# Designing an antibody Fv against phosphocarrier protein HPr

Target HPr sequence: MPEIKVRIASPVGLHARPASQFVKAAARHGGPVSIARPGAEPVDARSMLSVLSLAIGHGEEVVITAEGDNADATLAELSRLVSTADA

Starting Fv, numbered sequentially along each chain: VH: QVQLVESGGGVVQPGGSLRLSCAASGFTSDGYNEHWVRQVPGKGLEWVAIIFGAGGEKYYADSVQGRFTISRDNSKKTLFLRMNSLRAEDTAVYYCAKNEGGPIHLHYWGQGTLVTVSS VL: DIQMTQSPSTLSASVGDRVTITCRASQGLFNSLAWYQQKPGKAPKLLIYKVSRLHSGVPSRFSGSGSGTEFTLTITSLQPEDFATYYCQQDNDYITFGQGTKVEIK

Structure prediction before any mutation:
């Protein structure tokens, strides 16, 4: 199962508009997408409430996993979204 | 020893307003997600609203969106639900609840306060 | 929104019986499934979270399993104190509960 580790560049972390953009991009994938703190149990990256529950802050690292066709392309897009300091 | 105690329930006419409170004691942090969940007597559970501990985002069930407001006062460790434009179908026992982390699973519950919306 | 349907609605069993309650989701869930027990006049209590994880203090006769759209709560040896209503809950898309399963002890 493809996965990627990435640091969250957004000054507000995975909250507000950055979280909404991430969840929307994950939801466009044709299969499961998950996100976790390193070494922790994942949550569904397509669920806004689950992503917000992680309370991910600026500069924190996460592991994103995707399944199915185009998983690598989805992970690349999600990595770009969260690695940009654009709030 | 943690405890949640709801208050502010009562009888109100349709179209009226009410504010529920939930006093928290014994909690060592204020990073919990906080919820309102309601239950019509003799019926099942319905989630109403959440306010996130981190970030402070608020979400509501469709049935109450635009009429109810969740809020909290961290200095007094109190959660609120302001209910406007009340309808008969809002009659229920209202519980406050807390969770930490995700996925959301409600560790802590109060004992509930009854709201009756009746002519 | 995700609809949660429990079966059966009511179940009668004897002390010592193995009891299974099923919860079906209208869409696949990841690991966002919890089970609650509620006794009359009391608030619900968390039993199981993340499908199969026992909450602290919950007896080991309770277990959860399932994946995708179908999940089960099992009580391997029903005790008199297990008379209650049980609810499943998802948080994959907002939060919804099943309609409940009342377990009656005979």
């Amino acid at each position: 199962m493809p996965e990627i580790k990435v640091r969250i560049a957004s000054p507000v972390g995975l909250h507000a508009r950055p979280a909404s953009q991430f969840v929307k991009a994950a939801a466009r994938h044709g299969g499961p997408v998950s996100i976790a703190r390193p070494g922790a149990e994942p949550v569904d990256a397509r669920s806004m409430l689950s992503v917000l529950s992680l309370a991910i802050g600026h500069g924190e690292e996460v592991v994103i996993t995707a399944e199915g066709d185009n998983a690598d392309a989805t992970l690349a897009e999600l990595s770009r979204l969260v690695s940009t300091a654009d709030a | 020893q943690v405890q949640l105690v709801e208050s502010g329930g009562g009888v109100v006419q349709p179209g009226g307003s009410l504010r529920l409170s939930c006093a928290a004691s014994g909690f060592t942090s204020d990073g919990y997600n906080e919820h309102w969940v309601r239950q019509v007597p003799g019926k099942g559970l319905e989630w109403v609203a959440i306010i996130f501990g981190a970030g402070g985002e608020k979400y509501y069930a469709d049935s109450v969106q635009g009429r109810f407001t969740i809020s909290r006062d961290n200095s007094k460790k109190t959660l609120f639900l302001r209910m406007n434009s009340l309808r008969a179908e809002d009659t229920a026992v209202y519980y406050c609840a807390k969770n930490e982390g995700g996925p959301i699973h409600l560790h802590y519950w109060g004992q509930g306060t009854l709201v009756t919306v009746s002519s | 929104d995700i609809q949660m349907t429990q079966s059966p609605s009511t179940l009668s069993a004897s002390v010592g019986d193995r009891v299974t309650i099923t919860c079906r989701a209208s869409q696949g869930l990841f690991n966002s499934l919890a089970w609650y027990q509620q006794k009359p006049g009391k608030a619900p209590k968390l039993l199981i979270y993340k499908v199969s994880r026992l909450h602290s203090g919950v007896p080991s006769r309770f277990s959860g399993s399932g994946s995708g759209t179908e999940f089960t709560l099992t009580i391997t040896s029903l005790q008199p104190e297990d008379f209650a209503t049980y609810y499943c809950q998802q948080d994959n898309d907002y939060i919804t509960f099943g309609q409940g399963t009342k377990v009656e002890i005979k």

Every structure and effect described here rests on computational prediction, not measurement.

## Mutant 1

What happens to binding if heavy E34M/E57P is introduced?

Predicted binding falls sharply, so the starting design remains the reference. Heavy E57, in CDR-H2, hydrogen-bonds to target H15 and the A16 backbone and lies against target L52, while heavy E34 has no steady contact. Proline cannot make those bonds and may distort the loop, but the mutant cannot be placed reliably, and either mutation could be responsible.

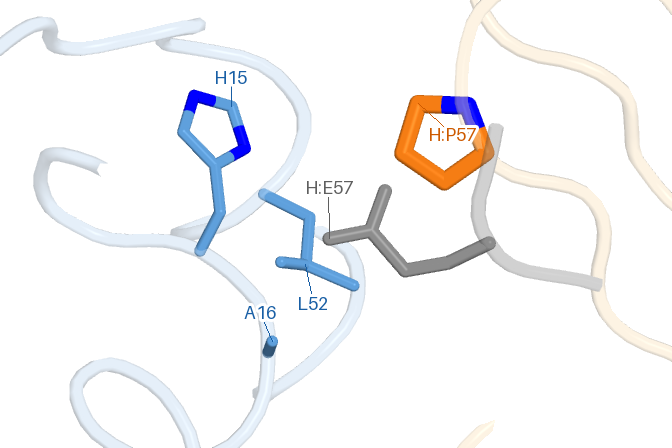
Heavy E57P with target H15, A16 and L52, showing the old side chain in gray, the new in orange and target residues in blue. The close-ups each come from a single predicted structure, whose polar contacts are dashed; the text counts only contacts that most of the models share.

## Mutant 2

If built, would heavy G102F with light N92Q beat the reference at binding HPr?

Probably not; it is predicted to fall short. Heavy G102, in CDR-H3, grazes target S53, and light N92, in CDR-L3, hydrogen-bonds to target D44 and S47. Phenylalanine may crowd the interface and glutamine may misplace the amide, though no dependable pose confirms either.

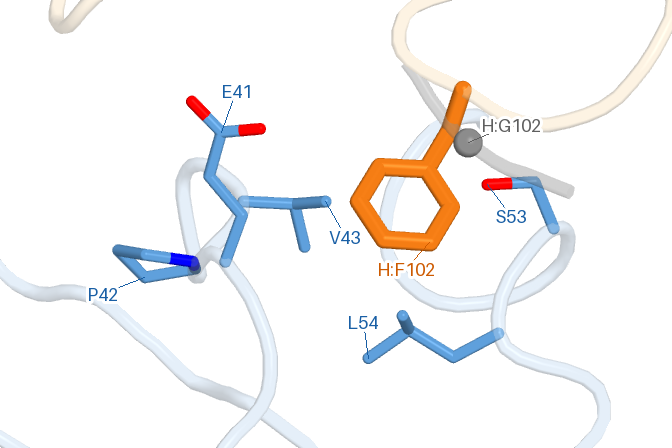
Heavy G102F with target E41, P42, V43, S53 and L54.

## Mutant 3

Is heavy E57D/Y59L with light F30S a stronger or weaker binder than the reference?

Weaker, by prediction, and its placement is uncertain. Heavy Y59 covers target L49 and L52, while light F30, in CDR-L1, rests on target S34 and P42 through D44. Removing both rings probably costs packing, and the shorter heavy D57 may not reach target H15.

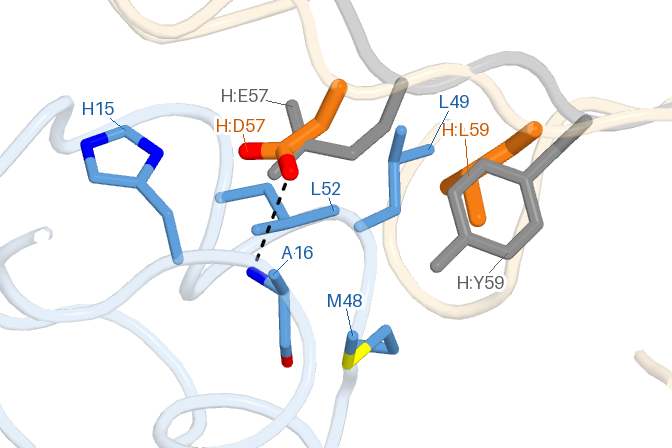
Heavy E57D/Y59L with target H15, A16, M48, L49 and L52.

## Mutant 4

Is it fair to say that heavy E57I with light Y94L outperforms the reference?

No; it is predicted to underperform badly. Isoleucine cannot reproduce heavy E57's hydrogen bonds to target H15 and A16, whereas light Y94 only brushes target L49. That suggests the glutamate is the greater loss, although the mutations are not separated and no reliable pose emerges.

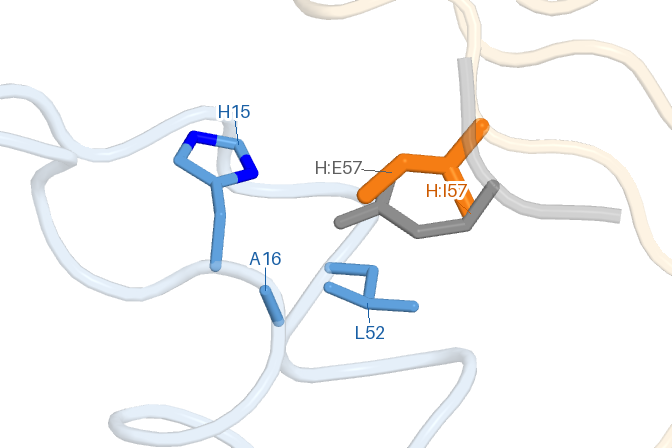
Heavy E57I with target H15, A16 and L52.

## Mutant 5

How does binding respond to heavy N33H/P103R with light N92K?

Predicted binding increases, and this becomes the reference. Heavy H33, in CDR-H1, packs against target S53, which asparagine hardly reaches. Heavy R103 gives up proline's contact with target V43. Light K92 loses the bond to target D44 and sits near the like-charged target R46, but keeps its backbone bond to target S47, and light D91 adds another. The gains at target S53 and S47 may outweigh these costs, but no single mutation can be credited.

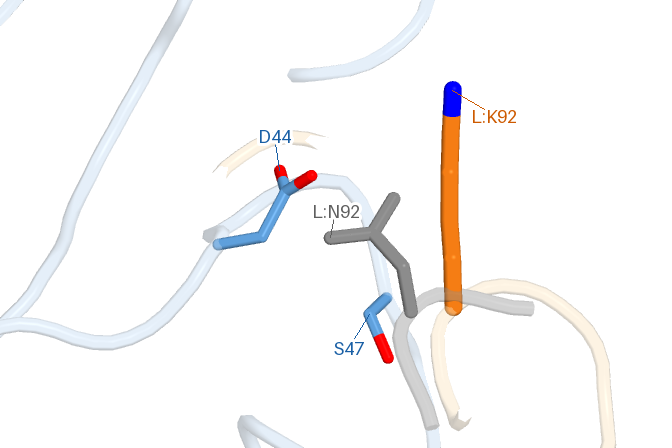
Light N92K with target D44 and S47.

## Mutant 6

Would heavy G55K/E57N, once made, beat the reference?

Probably not; its modelled binding is weaker. Heavy N57 bonds to the target L52 backbone in place of H15 and A16. Heavy K55 reaches target A55 but brings positive charge near target R37. The pose shifts, adding light-chain contacts with target M48 and L52 while losing heavy-chain contacts with target L49 and S53, apparently a poor trade.

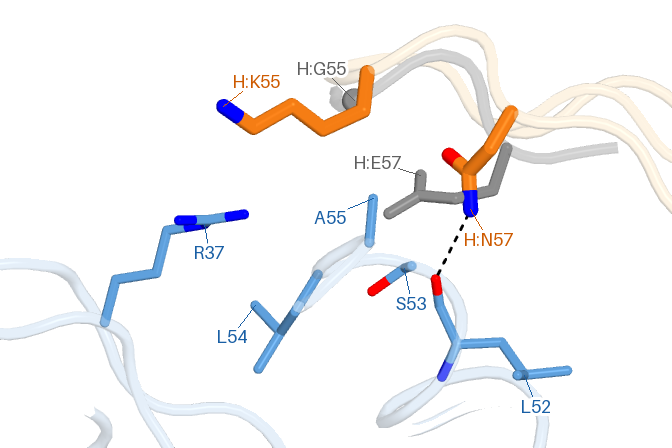
Heavy G55K/E57N with target R37 and L52 through A55, the old binder overlaid on the new pose.

## Mutant 7

Does heavy A54R with light S32L make a stronger or weaker binder?

Much stronger, as computed, and it becomes the reference. Light L32, in CDR-L1, packs against target D44, R46 and S47, where serine offers little contact. Heavy R54, in CDR-H2, lies along target R37 and A55 despite the like charge. Both larger side chains plausibly fill unused space.

The pose also shifts: light F30 moves onto target A27 and R46, and light K92 forms a backbone bond with target M48. Heavy E57 lets go of target A16 and L52, and heavy G102 loses a backbone bond to target S53.

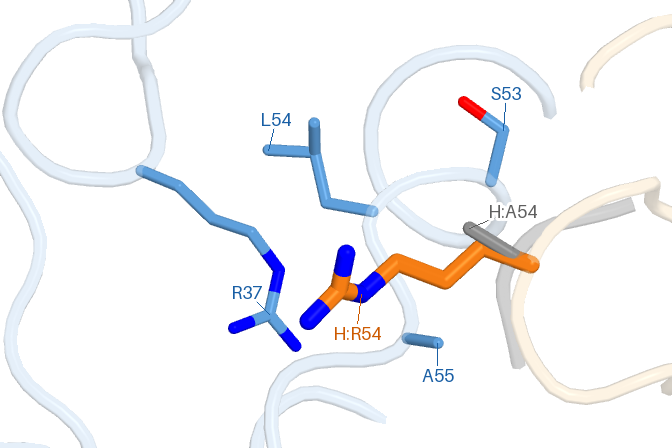
Heavy A54R with target R37, S53, L54 and A55, the old binder overlaid on the new pose.

## Mutant 8

Is it true that heavy I50L with light F30N outperforms the reference?

No; it is predicted to do far worse, with no trustworthy pose. A small polar asparagine probably cannot replace light F30's ring against target A27 and R46. Heavy I50 only skims target L49, but reshaping it could also contribute.

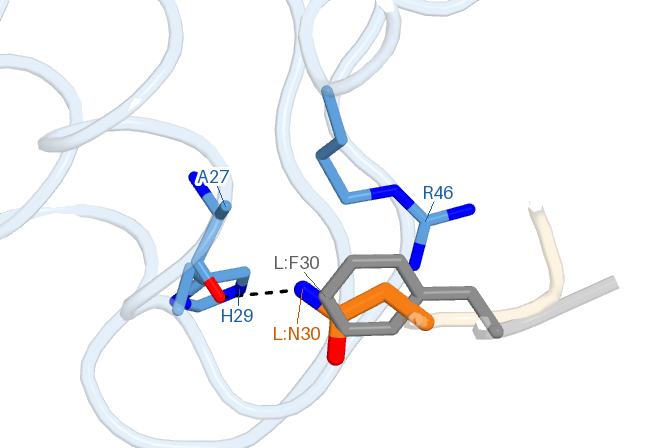
Light F30N with target A27, H29 and R46.

## Mutant 9

What does introducing heavy R54G/Y59R do to binding?

Predicted binding drops steeply. Glycine removes the side chain lying on target R37 and A55, and arginine puts a charge where tyrosine covers the hydrophobic target L49 and L52. Both are plausible costs, though the mutant's pose is unresolved.

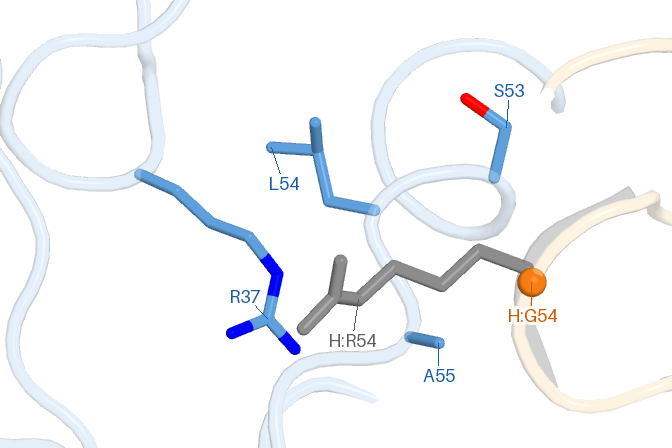
Heavy R54G with target R37, S53, L54 and A55, the mutant overlaid on the earlier pose.

## Mutant 10

Assuming heavy F52S/R54L were built, would it beat the reference?

Probably not; it falls far short in prediction. Heavy F52, in CDR-H2, spans target L49, L52 and S53, whereas serine reaches only L52. Heavy L54 keeps target A55 but loses R37. Further contacts with target L49 and M48 disappear, and new ones from heavy H33 and E57 apparently cannot compensate.

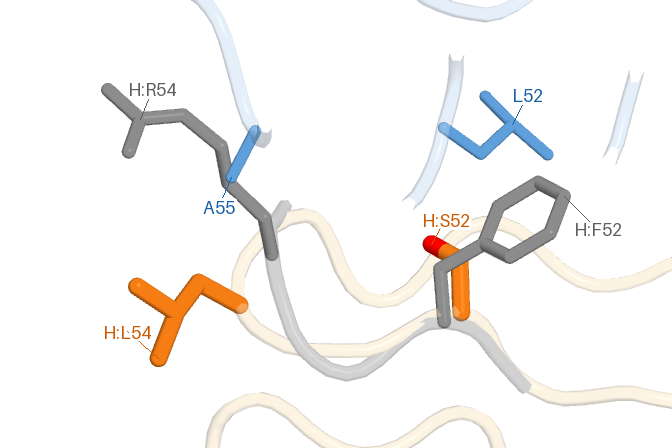
Heavy F52S/R54L with target L52 and A55, the old binder overlaid on the new pose.

## Mutant 11

Is heavy R54G with light F30L stronger or weaker than the reference?

Much weaker, by prediction, and without a convincing pose. Glycine again removes the side chain facing target R37 and A55. Leucine is hydrophobic but may fit target A27 and R46 less well than a flat ring; its own effect is not isolated.

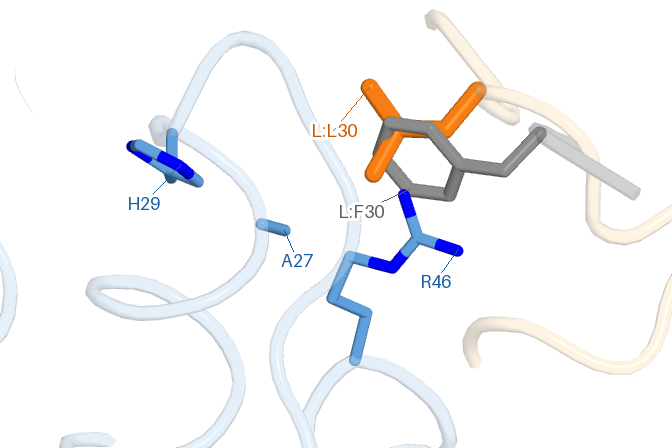
Light F30L with target A27, H29 and R46.

## Mutant 12

Is it accurate to say that heavy K58Q/H105Y outperforms the reference?

Yes; it is predicted to bind better and becomes the reference. Neither position, in CDR-H2 and CDR-H3 respectively, steadily touches HPr before or after, so their contacts do not explain the gain. A new backbone hydrogen bond from heavy G102 to target S50 suggests an indirect effect on loop shape.

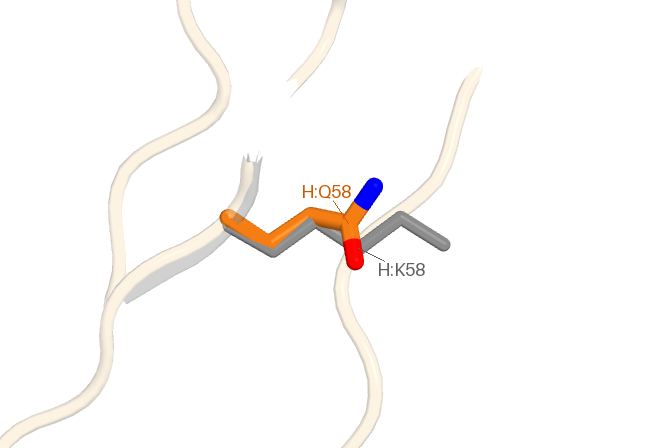
Heavy K58Q, with no target residue near enough to draw.

## Mutant 13

What happens to binding with heavy G102N and light Y94F/I95V?

Predicted binding decreases. Heavy N102 touches target V43 but loses glycine's backbone bond to target S50. In CDR-L3, light F94 keeps target L49 but loses M48, and the shorter light V95 scarcely reaches target L49. A new salt bridge from heavy R103 to target E41 seems insufficient to offset these losses.

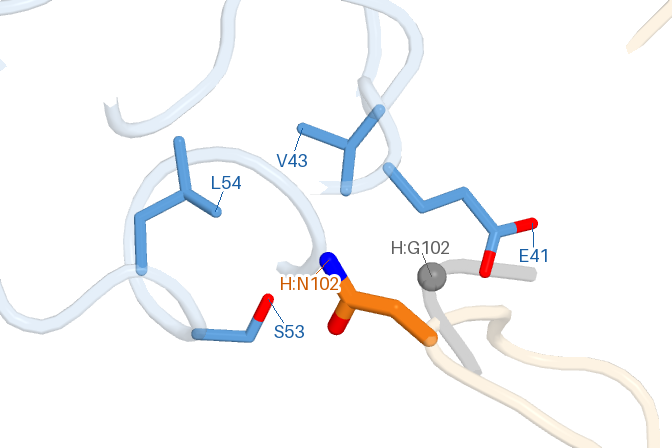
Heavy G102N with target E41, V43, S53 and L54.

## Mutant 14

If made, would light F30M/L32I beat the reference?

Probably not; modelled binding is far weaker, and the pose is uncertain. In the reference, these residues together cover target A27, D44, R46 and S47. Both replacements remain hydrophobic, which suggests that shape matters: methionine lacks a ring, and isoleucine branches closer to the backbone.

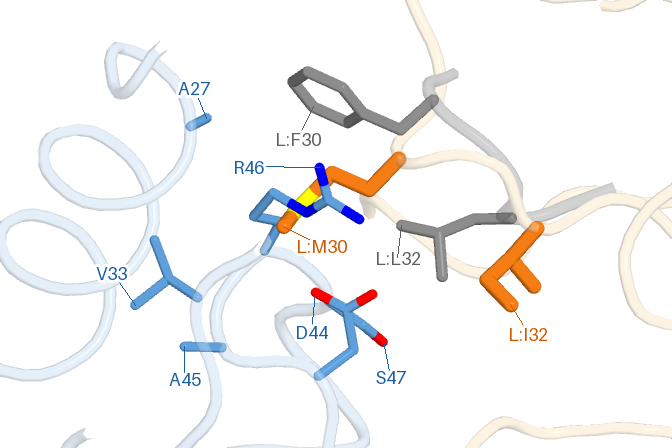
Light F30M/L32I with target A27, V33 and D44 through S47, the mutant overlaid on the earlier pose.

## Mutant 15

Is heavy G55K with light R53S a stronger or weaker binder?

Neither; it is predicted to be about on par, so the reference stays. Heavy K55 adds contact with target A55, perhaps offset by repulsion from target R37. Light R53, in CDR-L2, pairs with target E41 in the starting design but has no steady contact by now, and neither does serine.

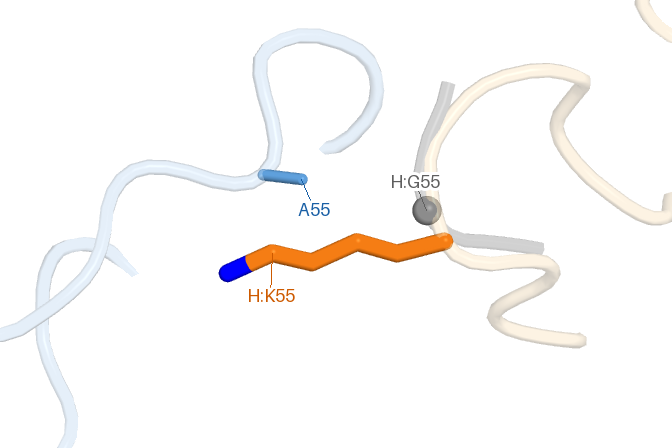
Heavy G55K with target A55.

## The final design and what HPr asks of a binder

Mutant 12 is the best overall, with predicted binding far above the start. It carries heavy N33H/A54R/K58Q/P103R/H105Y and light S32L/N92K.

Final sequence: VH: QVQLVESGGGVVQPGGSLRLSCAASGFTSDGYHEHWVRQVPGKGLEWVAIIFGRGGEQYYADSVQGRFTISRDNSKKTLFLRMNSLRAEDTAVYYCAKNEGGRIYLHYWGQGTLVTVSS VL: DIQMTQSPSTLSASVGDRVTITCRASQGLFNLLAWYQQKPGKAPKLLIYKVSRLHSGVPSRFSGSGSGTEFTLTITSLQPEDFATYYCQQDKDYITFGQGTKVEIK

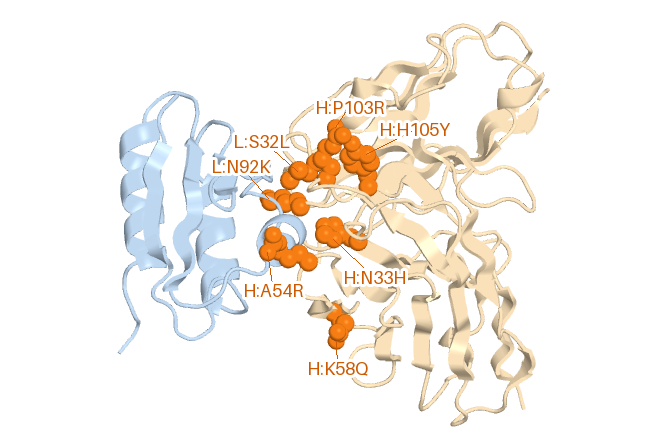
The final complex, with HPr in pale blue, the binder in pale orange and side chains that differ from the start as orange spheres.

The predictions favor aromatic and aliphatic cover for the target helix bearing M48, L49, L52 and S53, supplied by heavy H33, F52, Y59 and I104 and light Y94 and I95. On one flank they favor a ring at light 30 and leucine at light 32, around target R46. On the other they favor heavy R54's long side chain against target R37 and A55, and heavy E57's carboxylate at target H15. Backbone hydrogen bonds from light D91, light K92 and heavy G102 to target S47, M48 and S50 complete the fit.

The predictions argue against removing the contacting rings, trimming the cover over target L49, or replacing heavy E57, R54 or G102. Nearby like charges can be tolerated, and a new salt bridge need not improve a design. Because every mutant combines mutations, these preferences for individual positions remain inferences.